Interviewer: The target is a TPR_REGION domain-containing protein from Trichuris: MTSFTWKKRVEKQFREHAKRWLTESADDDVDEASPARATKVICLEDAVAKAARLENEAVFYVQNERYADGIKRLQEAIELRDTDARLHDMLSQIYLTRGEDFLAVQSAQRAVECSPLWSDAYQTLGRALINFGEVKLAVRSFSRAIVLNPANWEVRSEDLPWATRVLSRQPTSSREAEENGQQKSNASVVRRRDFLI

The starting nanobody, numbered sequentially, is: QVQLVESGGGLVQAGGSLRLSCAASGRTSSIFLMGWFRQAPGKERESVAAIEWDDDTPHYADSVKGRFTISRDNSKNTVYLQMNSLKPEDTAVYYCAALDDDEDSEYGVKAYWGQGTQVTVSS

Predicted structure:
């Protein structure tokens, strides 16, 4: 099964939350030292505010490489705001980092369903798909990302070119691929999507 | 090859309506997405609306939901953008785009763009 490594980098969709995570969110019922003690029952009355707090907690955990805790917080936030594509995209990126390719695809698919015109979600989906072995679908997803945001240089200069090289080497019905008899390489994809340090 | 031709742009007062058309010609059997994009002076090109080719599912940017409608005529390979309740901030060059499965191309998928049509909404 193919996997890829996230390169160290500031992600645009997380940078506003990363700079604010040191600021304790005000919630009269939650003390500063234990944001993890909030419950879903309390959040029902402030669902939007609670989902935002859970998202901030997830960013904090991910930045400290506590991925399981980050996943849990994102899943709790999604229960409150299931249609927020950003949450699903964040979850997919964590699964990609952990090599959980099927879960990464599922989460990224949910993100594009929630925001079908959001370029970054298709980039994430393309990365999940290529690691999952669906190279043609990955090329389609990266192509959508470029059309939706031509300024997404990372997809144009790195993701799509790499995916098309992998695709051109796959045995479709080519006589050449059958004559070579070579097993497909276990190609690796270099990832740029790191959470903030 | 796919060729896209936009029409229907023009000058209109705020609150008015325009209908853009994008006719696709050439080898159109492998198109899987068509859409409308716009670029205002000094701004990045942004998506406005798109339509899935296999089931006609439409997608809209939040800024145009409820005012714009994308549709298509399958018999003519034409996509329309009906723009109602136009605002001065809708002023832009509008582009039609298509994504096509093209196994002959270097990437296996090809993006096609029209030349653009100017929409100007005066206050």
């Amino acid at each position: 099964m193919t996997s890829f490594t996230w390169k160290k980098r500031v992600e645009k969709q997380f940078r506003e939350h990363a700079k604010r995570w040191l600021t304790e969110s005000a919630d009269d019922d939650v003390d500063e030292a234990s944001p993890a003690r909030a419950t879903k029952v309390i959040c029902l009355e402030d669902a939007v505010a609670k989902a935002a707090r859970l998202e901030n907690e997830a960013v904090f955990y991910v930045q400290n490489e506590r991925y399981a805790d980050g996943i849990k917080r994102l899943q709790e936030a999604i229960e409150l705001r299931d249609t927020d594509a950003r949450l699903h995209d964040m979850l997919s990126q964590i699964y990609l980092t952990r090599g959980e390719d099927f879960l990464a695809v599922q989460s990224a698919q949910r993100a594009v369903e929630c925001s079908p015109l959001w370029s970054d979600a298709y980039q994430t989906l393309g990365r999940a798909l290529i690691n999952f072995g669906e190279v043609k679908l990955a090329v389609r997803s990266f192509s959508r990302a470029i059309v939706l945001n031509p300024a997404n240089w990372e997809v144009r200069s790195e993701d799509l070119p790499w995916a098309t090289r992998v695709l051109s080497r796959q045995p479709t019905s080519s006589r050449e691929a059958e004559e070579n008899g070579q097993q497909k390489s276990n190609a690796s994809v270099v990832r740029r999507r790191d959470f903030l340090i | 090859q796919v060729q896209l031709v936009e029409s229907g742009g023009g000058l209109v007062q705020a609150g008015g309506s325009l209908r853009l058309s994008c006719a696709a010609s050439g080898r159109t059997s492998s198109i899987f997405l068509m859409g409308w994009f716009r670029q205002a002076p000094g701004k990045e090109r942004e998506s406005v609306a798109a339509i899935e080719w296999d089931d006609d599912t439409p997608h809209y940017a939040d800024s145009v939901k409820g005012r714009f409608t994308i549709s298509r005529d399958n018999s003519k390979n034409t996509v329309y953008l009906q723009m109602n309740s136009l605002k001065p901030e809708d002023t832009a060059v509008y582009y039609c785009a298509a994504l096509d499965d093209d196994e002959d191309s270097e990437y296996g998928v090809k993006a096609y763009w029209g030349q653009g049509t100017q929409v100007t909404v005066s206050s």

All structures and binding changes here are predictions, not measurements.

The first mutant is D101E. In the binder's CDR3, D101 forms salt bridges with target K136 and R140. What does a longer acid do?

Designer: It is predicted to be severely damaging, and no reliable binding pose emerges. The charge is unchanged, so the extra methylene may misplace the carboxylate in this setting.

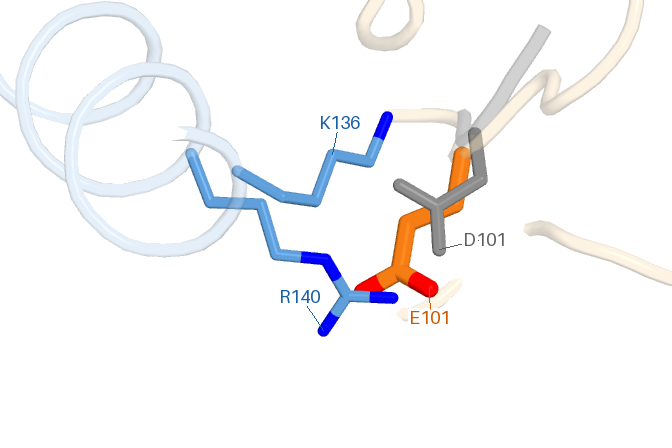
D101E overlaid on the template's pose near K136 and R140, with the old side chain gray, the new one orange and target residues blue. These views use one predicted model apiece and draw its polar contacts as dashes; the discussion ignores those that don't recur across predictions.

Interviewer: What about L99F? This CDR3 leucine rests against target S143, R144 and V147.

Designer: Predicted affinity is far lower, and the binder's placement becomes uncertain. A rigid ring may be too bulky against that helix.

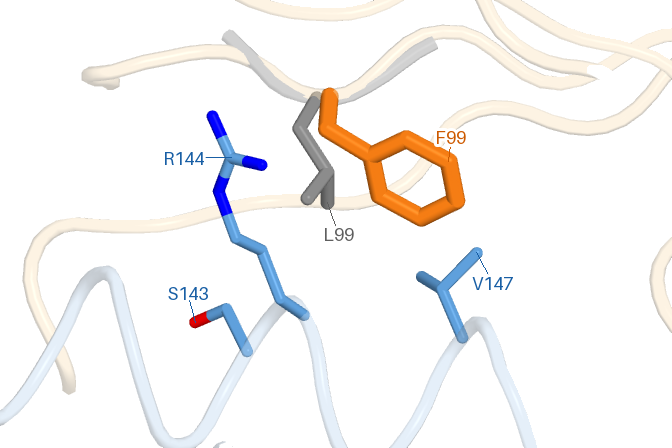
L99F overlaid on the template's pose beside target S143, R144 and V147.

Interviewer: Next is F32L/Y107H. F32 in CDR1 lies against target R140, and Y107 in CDR3 against target T164.

Designer: The predicted effect is strongly negative, with no dependable pose. Leucine lacks a flat face to lay against arginine, but either mutation could be responsible.

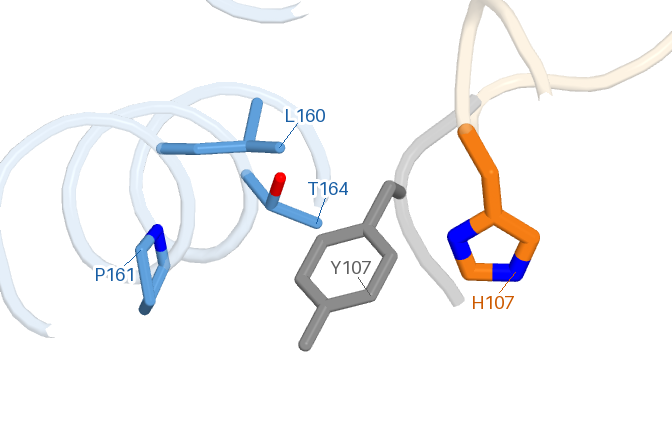
Y107H with target L160, P161 and T164.

Interviewer: And F32E/Y107S, at those same contacts?

Designer: The pair is predicted to be very damaging, leaving the pose unresolved. Glutamate could in principle pair with R140, but a charge may be a poor substitute for the ring's surface. The serine's share is unknown.

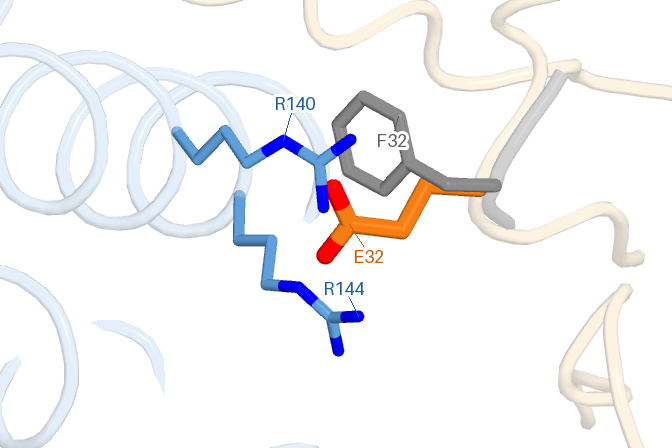
F32E overlaid on the template's pose near target R140 and R144.

Interviewer: How does F32T/Y107F fare there?

Designer: Predicted affinity is lower. T32 only grazes target R140 and R144, and F107 hardly reaches T164. Binder L33 loses target R144, while binder W113 picks up target P150, suggesting a shifted fit. The starting design remains the template.

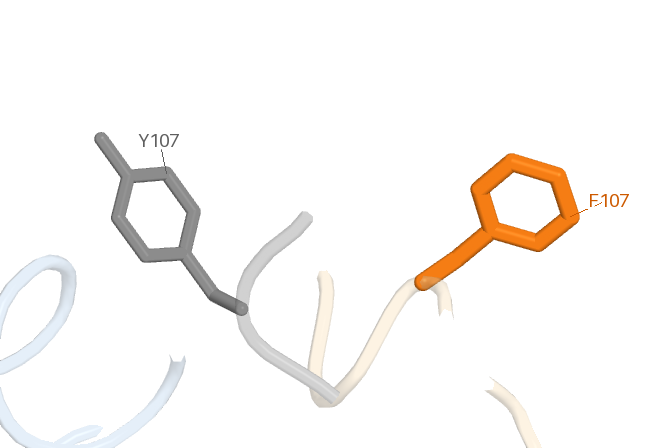
Y107F, with the old binder overlaid on the new pose and no target residue close enough to draw.

Interviewer: Now S30G/E106P, in CDR1 and CDR3. Neither original residue has a lasting contact with the target.

Designer: This is predicted to be advantageous and becomes the template. The new residues make no lasting contact either, and binder V109 loses target R140, so contacts don't explain the gain. Glycine's freedom or proline's rigidity might favor a useful loop shape.

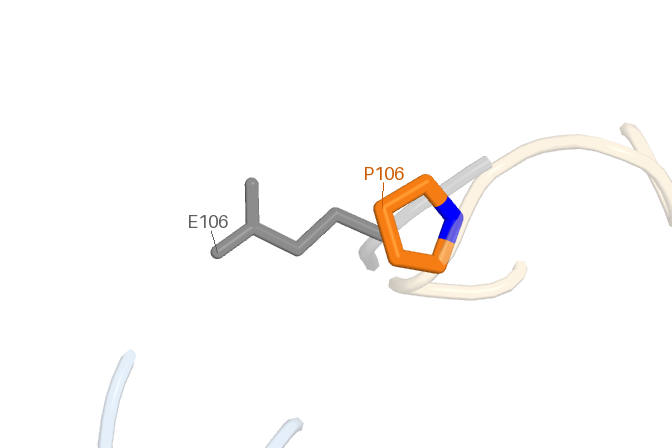
E106P, with no target residue close enough to draw.

Interviewer: What of E52D/A97L? E52 in CDR2 forms a salt bridge with target R144, while A97 in CDR3 just brushes target V147.

Designer: Predicted affinity falls sharply, and no credible pose is found. Aspartate may fall short of R144, or leucine may crowd V147; the pair can't separate these possibilities.

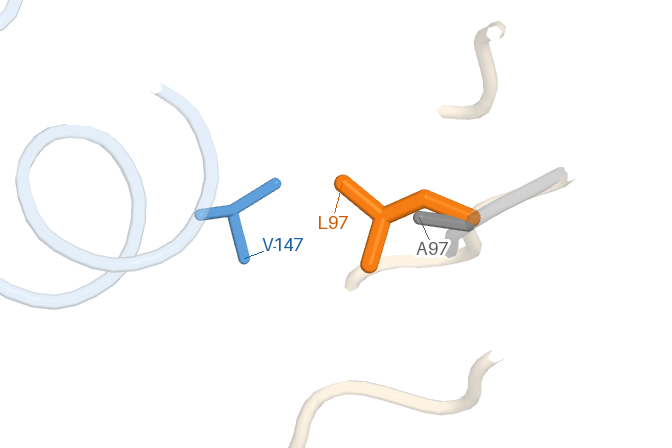
A97L overlaid on the template's pose beside target V147.

Interviewer: Consider F32L/D101L. In this template both binder residues meet target R140, through the ring and a salt bridge respectively.

Designer: The predicted effect is heavily negative, without a trustworthy pose. Removing both the aromatic face and the countercharge probably leaves R140 poorly matched.

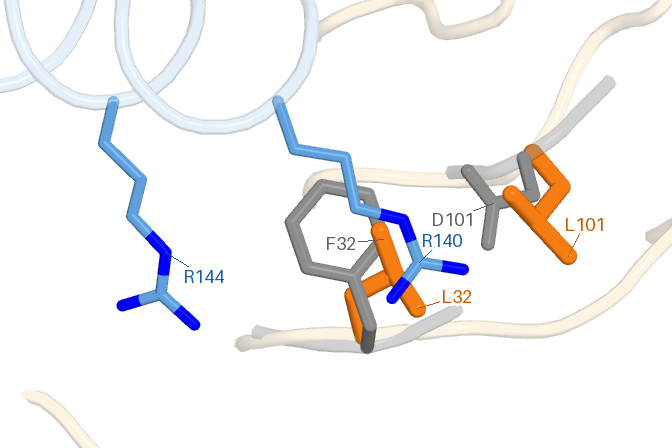
F32L/D101L overlaid on the template's pose near target R140 and R144.

Interviewer: And D56G/Y107S? D56 in CDR2 has no persistent target contact, and Y107 still leans on target T164.

Designer: Predicted affinity is higher, so this is the new template. S107 still touches T164, and G56 stays out of contact, leaving no obvious cause for the gain. The tyrosine ring seems dispensable here, which casts suspicion on F32E in the earlier F32E/Y107S mutant.

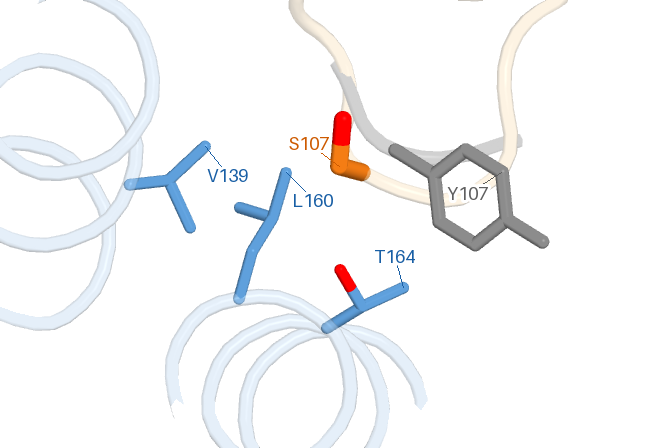
Y107S with target V139, L160 and T164.

Interviewer: What happens with L33W? This CDR1 leucine sits against target R144.

Designer: The predicted effect is positive, and the template takes on W33. The tryptophan keeps R144 and extends to target V147 and L148. Its broad ring probably buries more of that hydrophobic patch, and as a lone mutation it earns the credit.

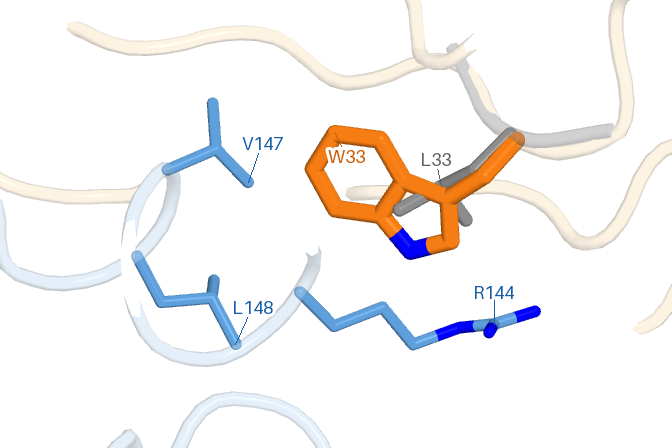
L33W with target R144, V147 and L148.

Interviewer: Then W33L/S107Y, restoring both original residues. W33 covers that patch, while S107 now only skims target V139, L160, T164 and L167.

Designer: Reverting is predicted to be damaging. Y107 settles against T164 and binder V109 regains target R140, but L33 reaches only R144. Uncovering V147 and L148 likely outweighs those gains, so W33 and S107 stay.

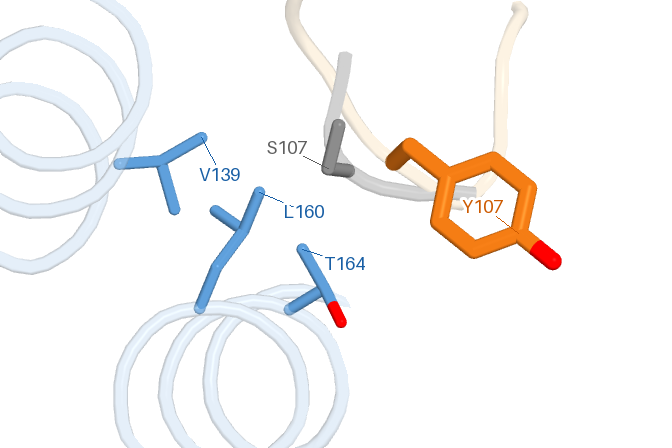
S107Y with target V139, L160 and T164.

Interviewer: What does D101E do in this template, where D101 pairs with target R140 alone?

Designer: It is predicted to be tolerated, with essentially no change, and the template keeps D101. E101 preserves the salt bridge. The starting aspartate also engaged K136, so perhaps that arrangement was stricter about length. A mutation's effect can depend on its background.

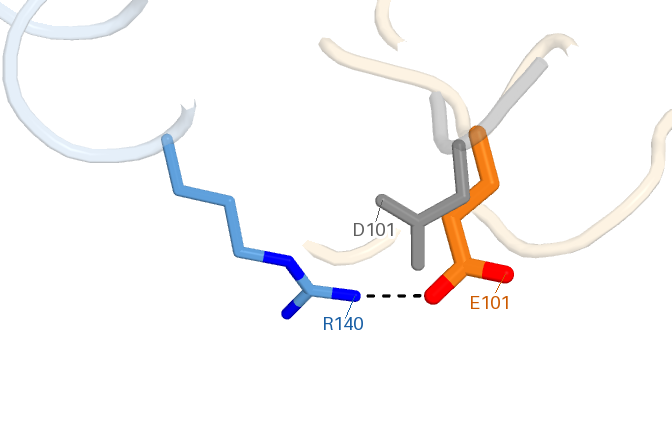
D101E with target R140.

Interviewer: How about F32E/H59I? F32 now contacts target R140 and R144, and H59 in CDR2 lies against the target's loop at P116 and L117.

Designer: Predicted affinity is much lower, and the pose is uncertain. Every mutant replacing F32 has fared worse, which points to the ring, though always with another mutation present. Branched isoleucine may also fit the loop poorly.

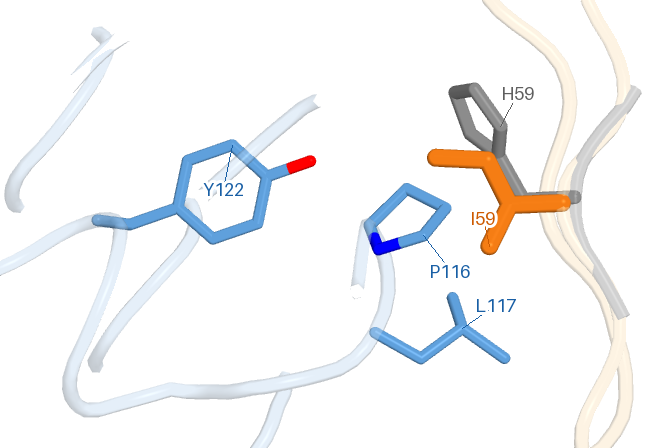
H59I overlaid on the template's pose near target P116, L117 and Y122.

Interviewer: And L99W, where the leucine currently touches target S143 and R144?

Designer: That is predicted to be highly damaging. W99 contacts target V147 instead. Binder F32 loses R144, and binder W33 loses R144 and V147, although binder S47 gains a hydrogen bond to the backbone of target L117. As suspected for phenylalanine, the ring seems too large, prying its neighbors off the helix.

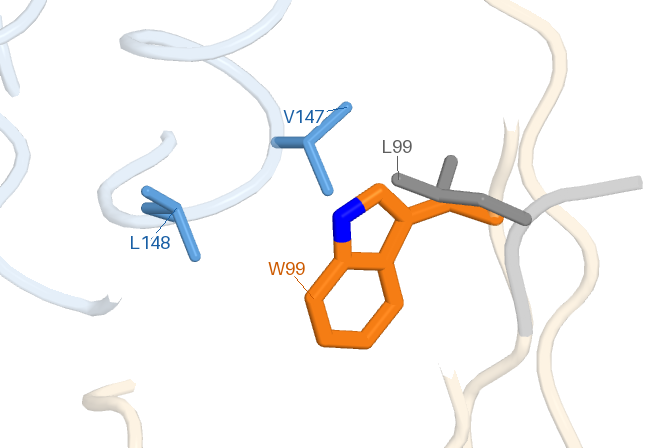
L99W near target V147 and L148, with the old binder overlaid on the new pose.

Interviewer: What about L99Q/V109H? L99 meets target S143 and R144, and V109 in CDR3 nestles against target V139 and S143.

Designer: The predicted effect is markedly negative. Q99 hydrogen-bonds to R144 and touches V147, and H109 hydrogen-bonds to S143. Yet position 109 no longer reaches V139, and binder F32 loses R144. The new bonds may not repay the cost of burying polar groups and disturbing the hydrophobic fit, though neither mutation is isolated.

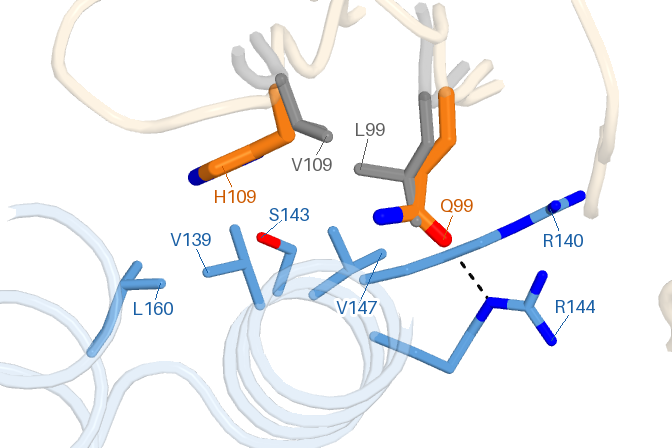
L99Q/V109H with target V139, R140, S143, R144, V147 and L160.

Interviewer: Which design comes out best overall?

Designer: The template carrying S30G/L33W/D56G/E106P/Y107S. Its predicted affinity is far higher than the starting design's, and its interface is modelled with confidence.

Its sequence is: QVQLVESGGGLVQAGGSLRLSCAASGRTSGIFWMGWFRQAPGKERESVAAIEWDDGTPHYADSVKGRFTISRDNSKNTVYLQMNSLKPEDTAVYYCAALDDDEDSPSGVKAYWGQGTQVTVSS

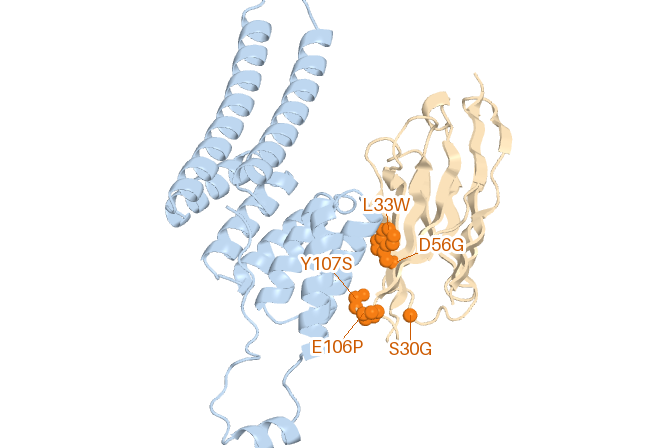
The final complex, with the target pale blue, the binder pale orange and side chains that differ from the start as orange spheres.

Interviewer: So what does this target want from a binder?

Designer: The predictions favor a close fit along the target helix from V139 to L148. Its arginines suit both acids and rings: binder E52 pairs with R144, an acid at 101 pairs with R140, and F32 lies against both. Aspartate is the safer choice at 101, since glutamate is tolerated only in the later template.

Target V147 and L148 favor broad hydrophobic cover, most clearly from binder W33, alongside the unchanged framework residues F37 and, at V147, W113. Binder L99 and V109 supply compact aliphatic side chains around target S143, while binder H59 covers the target's P116 and L117. Position 107 can be small, and the favored glycines and proline make no steady contact.

The predictions argue most directly against aromatic bulk at 99. On the weaker evidence of paired mutations, they also discourage removing the ring at 32, shortening the acid at 52 while enlarging 97, and trading the hydrophobic contacts at 99 and 109 for hydrogen bonds.